The target is a YHS domain-containing protein: METPICPACGCSLVRLGITNQKAVQHNHAGKQYWFCCKGCLELFITDPESCLTETAGLTVCPVCLAEKPVNATVIMDFNGKPVAFCRCPHCLDVFNKDPHYFIARLAWQTDYAGVFGENMGCCGK

The starting design is an 84-residue helical minibinder: PMQEKFDAFEEFMLKHMPEEAEEIERIMRRIRKSPHPQEMMKLHLFDVLHHSEELGVSLAEIEELARALGFEVEEFYRDYAAQQ

Co-folded model of the target and the binder:
């Protein structure tokens, strides 16, 4: 349900516009992780436990796409599943106008292009 | 160059969100290590813009930082609008 968060930079791949096909994948300790670019993978390989510790507990608001520690969110139930929002009341209002779209976007199920498109810094080269 | 941008960004964040100092420190550690630090700072500045009324941060302050980080203000707003 939730978008992958790059464990090196802490950014959600949906926000960056990195599709499942474009994401760099790496298995670490039997678990699959997704990275926004090869540079972030290289950083992760250098010290994976530090990266995982620093990004543990981050969640993504389905509307503004901000990555927040879960204790800085408001968790609401939608169809039996928890959804973590930033504390801005505007995000909840926007979500409620089209909840299925925002859930689908967060799950890589829309054509949302992200903030940077194809020209993200290290990834765009 | 980048160190000056990191310092400006961190100073801005601590000025306007002093109760978030521990989270800002974690963010800065990731930014300083990152292969795409300007993009990361842009994303966090979008988060500030999104909450600017609650934080009491003026658009002029945000624009000044965006320019200091090397962004064109018109492009910055266009990219922000595309996120929404």
């Amino acid at each position: 349900m939730e978008t992958p968060i790059c464990p090196a930079c802490g950014c959600s791949l949906v926000r960056l516009g990195i599709t499942n096909q474009k994401a760099v994948q790496h298995n670490h300790a039997g678990k699959q992780y997704w990275f926004c670019c090869k540079g972030c993978l290289e950083l992760f390989i250098t010290d994976p436990e530090s990266c995982l510790t620093e990004t543990a507990g981050l969640t993504v608001c389905p509307v503004c796409l901000a990555e927040k520690p879960v204790n800085a969110t408001v968790i609401m139930d939608f169809n039996g599943k928890p959804v973590a929002f930033c504390r801005c009341p505007h995000c909840l209002d926007v979500f409620n106008k089209d909840p299925h779209y925002f859930i689908a976007r967060l799950a890589w199920q829309t054509d949302y292009a992200g903030v940077f498109g194809e020209n993200m810094g290290c990834c765009g080269k | 160059p980048m160190q000056e941008k990191f310092d400006a960004f961190e100073e801005f964040m601590l000025k306007h969100m002093p109760e978030e100092a521990e989270e800002i420190e974690r963010i800065m550690r990731r930014i300083r290590k990152s292969p795409h630090p300007q993009e990361m700072m842009k994303l966090h500045l979008f988060d500030v813009l999104h909450h600017s009324e609650e934080l009491g941060v003026s658009l002029a302050e945000i624009e000044e930082l965006a320019r200091a980080l090397g962004f064109e203000v018109e492009e910055f707003y266009r990219d922000y609008a595309a996120q929404q």

The site is rich in cysteines. Binder helix 2 and the following loop lie against target Cys9, Cys36 and Glu54. Helix 3 runs from the target's nonpolar Val115 and Phe116, past Arg15, to Cys64, Cys86, Cys88 and Cys91. Every structure and binding effect described here is computed, not measured.

Trial 1, E39Q, ranks level with the starting design, which remains the current lead. The similarly sized amide stays against target Phe116, trades Met120 for Cys122, and moves its hydrogen bond from the backbone of Gly121 to that of Gly124. The negative charge seems dispensable.

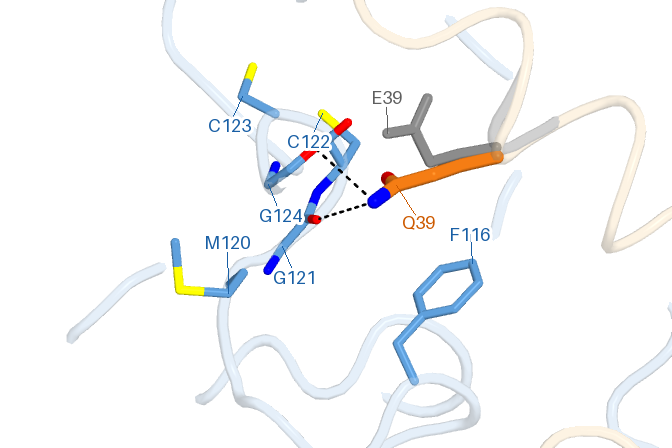
E39Q near target Phe116, Gly121 and Gly124, with the old side chain gray, the new one orange and target residues blue. Only one of the repeated predictions is pictured each time, with dashes for its possible hydrogen bonds; the text goes by what most predictions agree on, which may be fewer bonds.

Trial 2, E39K/L43A/H50E, ranks lower. The complex cannot be modelled reliably, so only the old contacts offer clues. Binder Leu43 lies against target Cys11, Arg15, Val115 and Phe116, a surface alanine could hardly cover, but the two charge changes on the same helix may also contribute.

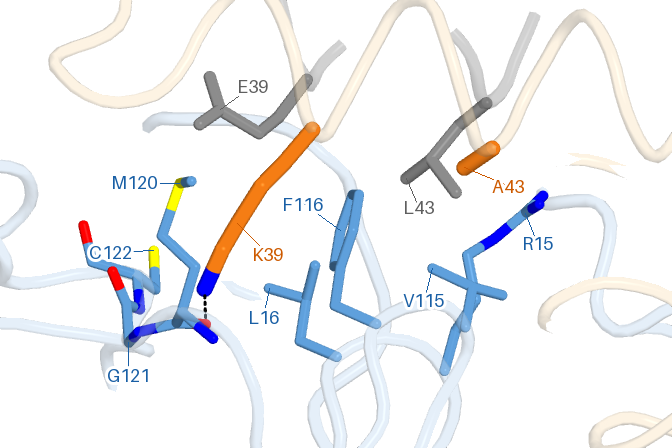
E39K and L43A beside target Arg15, Val115 and Phe116.

In trial 3, P35K/H36A/H50E comes out behind in the prediction, again with no dependable placement. Binder loop residues Pro35 and His36 normally cover target Gly39, Cys40, Cys9 and Cys36. Losing both rings may loosen the loop, while Glu50 would bring a charge to the target's Cys64, Cys88 and Cys91.

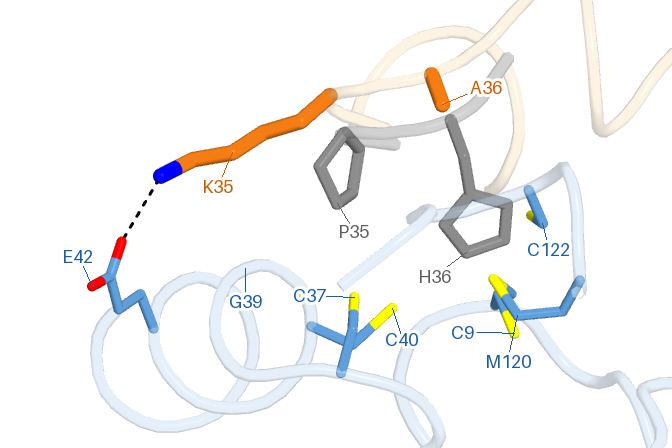
P35K and H36A near target Cys9, Gly39 and Cys40.

Trial 4, H36E/L43M, ranks far lower, and its binding geometry is uncertain. Glutamate may be too polar for His36's place beside target Cys9, Cys36 and Met120, and flexible methionine may fit less snugly than branched leucine. The effects cannot be separated.

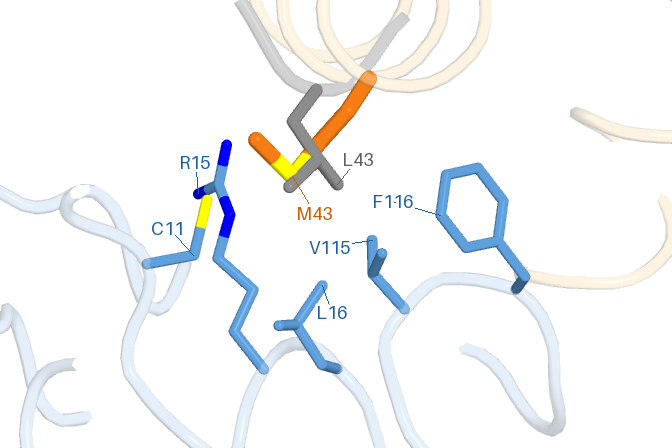
L43M among target Cys11, Arg15, Val115 and Phe116.

Trial 5, H36Y/E54M/Q84F, leaves the ranking about unchanged. Tyr36 keeps target Cys9 and Cys36, Met54 makes no lasting contact, and the terminal Phe84 reaches target Val63 and Cys64. Binder Leu43 and Gln83 lose hydrogen bonds, though Gln83 finds another with target Arg105, so gains and losses may cancel.

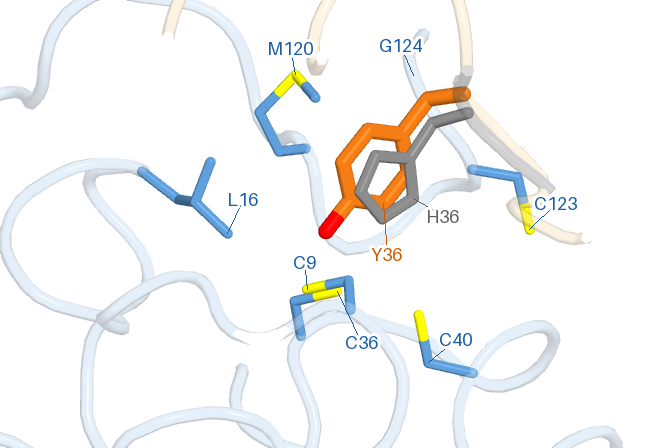
H36Y beside target Cys9, Cys36 and Met120.

Trial 6, R29K/R30Q/E39Q, is disfavored by the calculation and yields no trustworthy structure. In the current lead, Arg29 forms a salt bridge with target Glu54, and Arg30 hydrogen-bonds to the backbones of target Cys9 and Glu54. Since E39Q alone is neutral, suspicion falls on replacing these helix 2 arginines, whose reach and multiple hydrogen-bond donors are hard to reproduce.

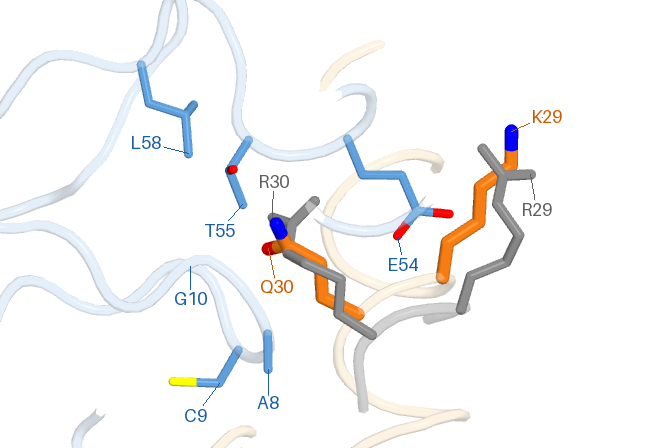
R29K and R30Q near target Cys9 and Glu54.

With M40Y/H50L, trial 7 is predicted to bind much more weakly. No reliable new contacts are available. Tyrosine may be too bulky for Met40's spot on target Cys9, or leucine may be a poor substitute for the flat, polar His50 ring.

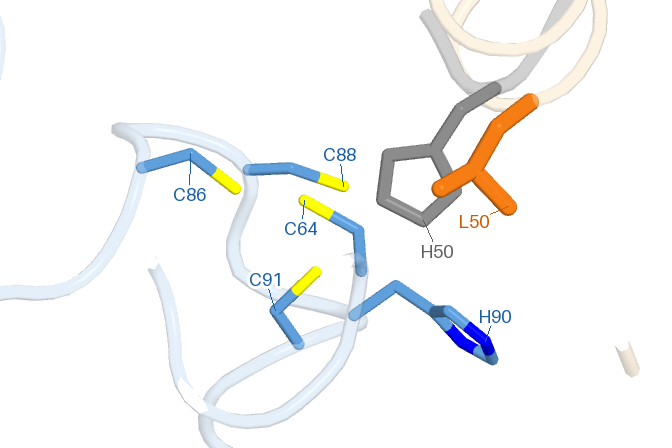
H50L facing target Cys64, Cys88 and Cys91.

Trial 8, Q3E/P35K/L43M, ranks lower, with the binder's position unresolved. Gln3, on helix 1, has no persistent target partner, making the other two mutations likelier causes. Both appear in earlier losing combinations, but neither on its own.

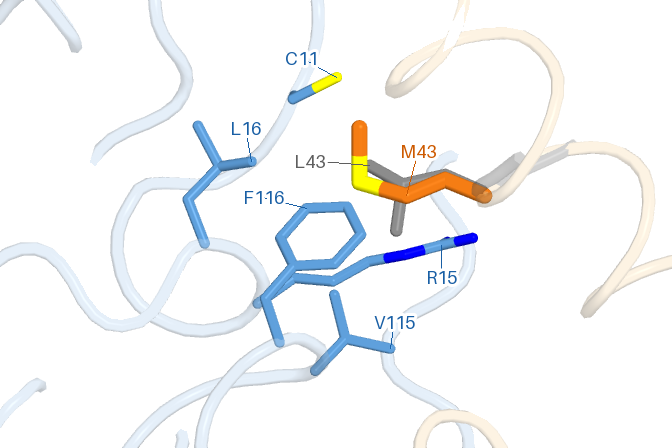
L43M near target Arg15, Leu16 and Phe116.

Trial 9, E11R/H51E, comes out ahead in the prediction and becomes the current lead. On helix 3, His51 rests against target Cys86 and Cys88, whereas Glu51 forms salt bridges with target Lys68 and Arg87 and a hydrogen bond to the Arg87 backbone. Binder Glu20 also pairs with Arg87, although Gln83 loses hydrogen bonds. Arg11 does not engage the target, so placing an acid beside two basic residues is the likelier source of the gain.

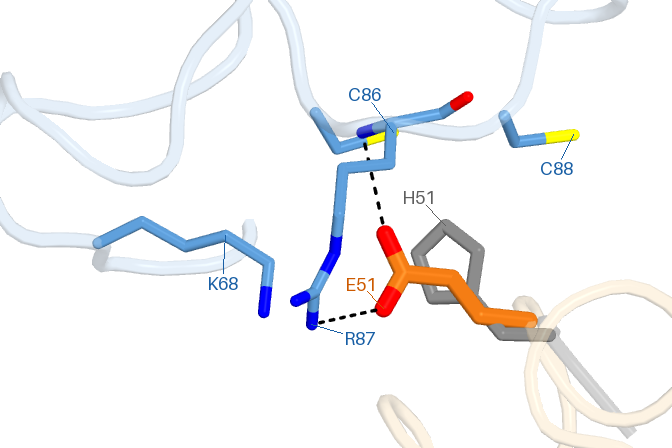
H51E beside target Lys68, Cys86, Arg87 and Cys88.

Trial 10, P35K/H36A/E51D, ranks lower than this new lead. Lys35 gains a salt bridge to target Glu42 but leaves Cys40, and Ala36 makes a backbone hydrogen bond with target Cys122. Asp51, one carbon shorter than glutamate, keeps target Lys68 but loses Arg87. The added polar contacts apparently fail to offset the altered loop or the shorter reach.

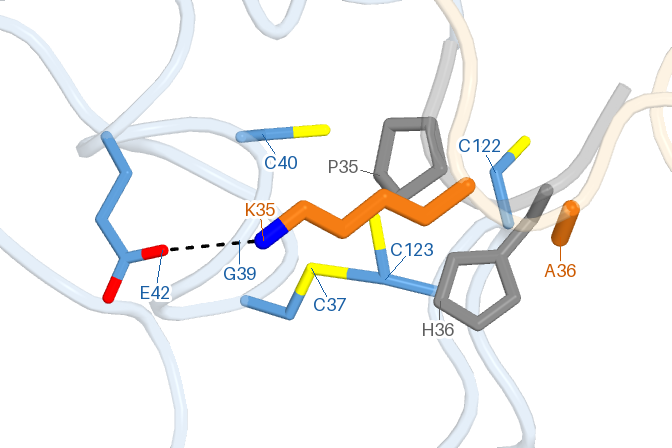
P35K and H36A near target Gly39, Glu42 and Cys122.

Trial 11 applies E39Q to the current lead and ranks about the same, so it is not kept. The side chain moves from target Cys123 to Phe116, again suggesting that acid and amide serve equally well.

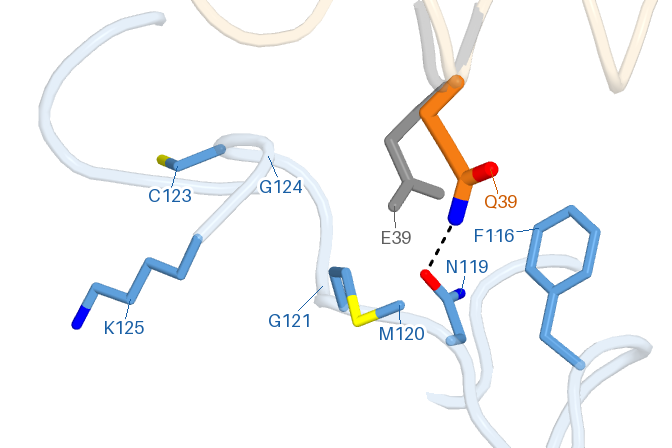
E39Q near target Phe116 and Cys123.

In trial 12, E23Y/K42A/F46M is predicted to bind more tightly, and all three mutations are carried forward. Tyr23, on helix 2, keeps the contact with target Pro69, and aromatic rings generally stack well on proline. On helix 3, Ala42 touches target Phe116 without lysine's charge, while Met46 settles against target Val115 where Phe46 only grazes Arg15. Binder Arg26 and Gln83 gain hydrogen bonds, though Glu20 and Glu51 lose contacts with target Arg87. Better nonpolar packing is plausible, but no single mutation can take the credit.

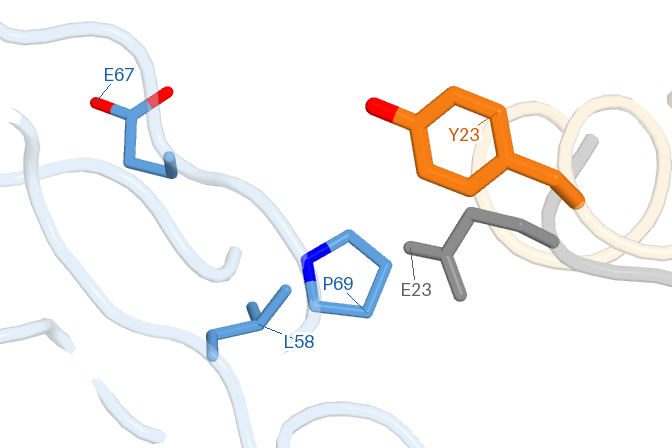
E23Y beside target Leu58, Glu67 and Pro69.

Trial 13, L65M, makes no appreciable difference to the ranking, and the current lead stands. Neither side chain at this helix 4 position holds a contact with the target.

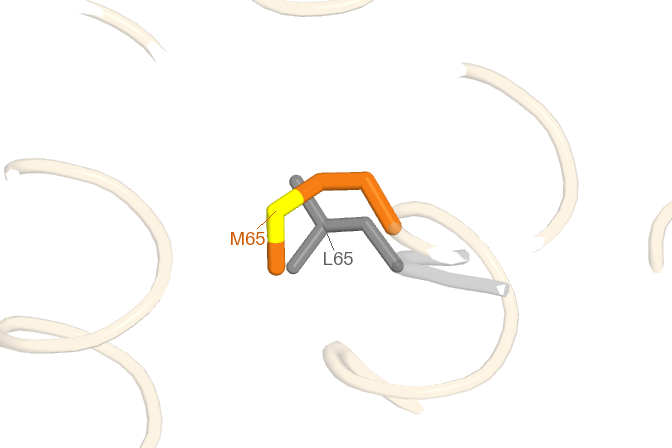
L65M, with no target residue close enough to draw.

Trial 14, Y23F/H36Y, comes out far behind in the prediction. Lacking the hydroxyl, Phe23 no longer stays on target Pro69. Tyr36 keeps target Cys36 but exchanges Cys9 and Cys122 for Cys37 and Met120. H36Y is tolerated in trial 5, which points toward Y23F, although the surrounding mutations differ and no hydrogen bond explains a need for the hydroxyl.

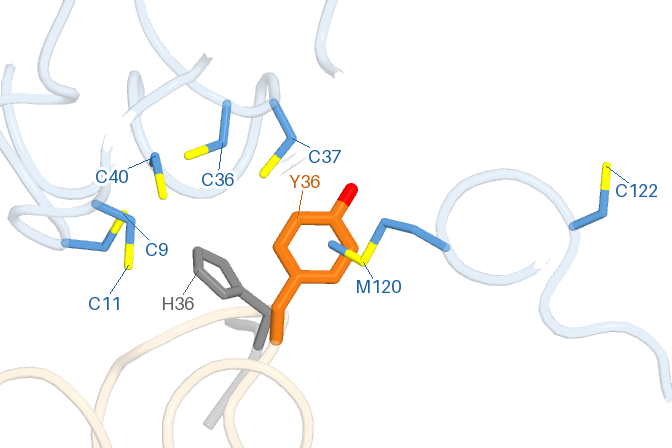
H36Y among target Cys9, Cys36, Cys37 and Met120.

Trial 15, H36I, is favored by the calculation and joins the current lead. His36 touches target Cys9, Cys36 and Cys122, while Ile36 lies against Cys122 and Cys123. Farther away, binder Gln83 gains packing with target Arg15 and Cys64 and loses its bond to Arg105. Here the gain belongs to one mutation, perhaps because a branched, nonpolar side chain suits these sulfur-containing neighbors.

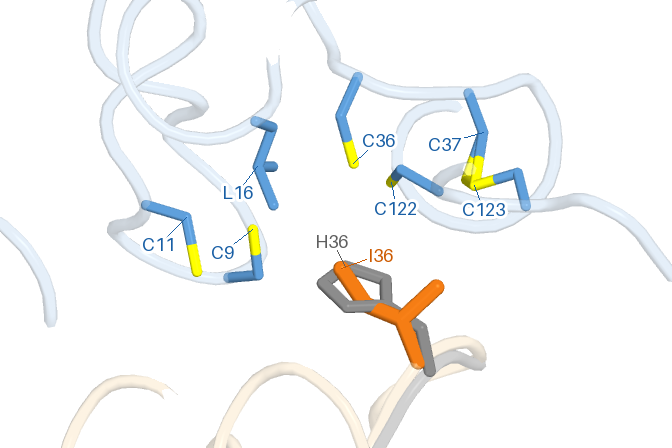
H36I near target Cys9, Cys36, Cys122 and Cys123.

Trial 16, E51G, ranks far lower. The salt bridge to target Lys68 disappears and the binder shifts, taking its distant Pro35 off target Gly39 and Cys40. This suggests that Glu51 anchors the whole arrangement, though glycine may also destabilize helix 3.

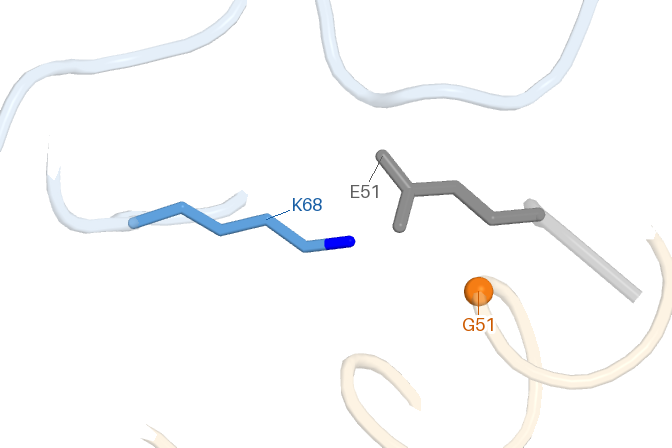
E51G beside target Lys68, with the old binder laid onto the new pose.

Trial 17, H50W/E75V, is strongly disfavored by the calculation. Trp50 retains target Cys64 and Cys88 but loses Cys91. The binder moves, separating its Glu39 from target Phe116 and its Met40 from target Cys9. Position 75, on helix 5, has no stable contact in either form, so an oversized ring at position 50 is the more probable cause.

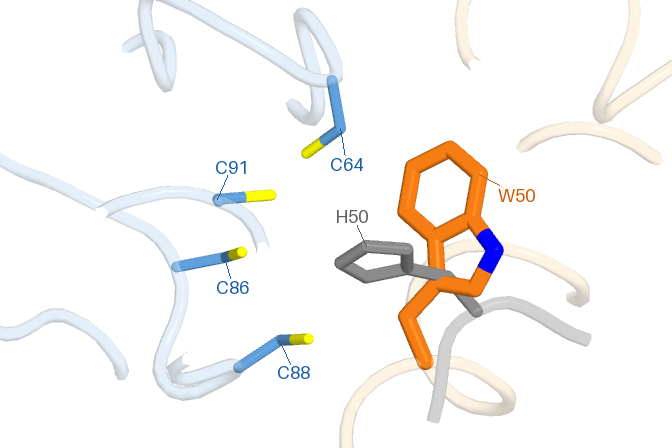
H50W facing target Cys64, Cys88 and Cys91.

The best design overall comes from trial 15 and carries E11R/E23Y/H36I/K42A/F46M/H51E. It ranks far higher than the start, and its interface is predicted with confidence.

Its sequence is: PMQEKFDAFERFMLKHMPEEAEYIERIMRRIRKSPIPQEMMALHLMDVLHESEELGVSLAEIEELARALGFEVEEFYRDYAAQQ

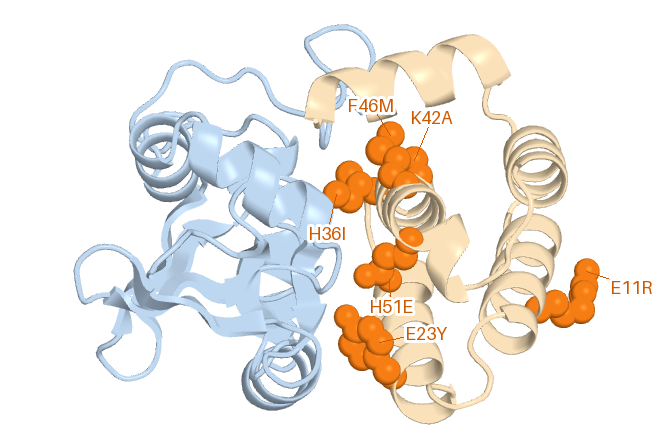
The final complex, with the target pale blue, the binder pale orange and side chains that differ from the start as orange spheres.

Against this target, the predictions favor a nonpolar core held in place by well-positioned charges. The clearest evidence supports glutamate at binder position 51, paired with target Lys68, and isoleucine at 36, against target Cys122 and Cys123. Binder Tyr23, Ala42 and Met46 are favored as a group, covering target Pro69, Phe116 and Val115.

Less directly, the combined mutations argue for keeping the binder's Arg29 and Arg30 near target Glu54, Pro35 in the loop, Met40 and Leu43 in the core, and His50 against target Cys64, Cys88 and Cys91. Binder Asp47 and Gln83 engage target Arg15 in the model but are untested, while position 39 accepts glutamate or glutamine. The calculation disfavors glycine at 51, along with combinations that put charge at 35 or 36, remove the Tyr23 hydroxyl, or replace His50 with an acidic, aliphatic or bulkier side chain.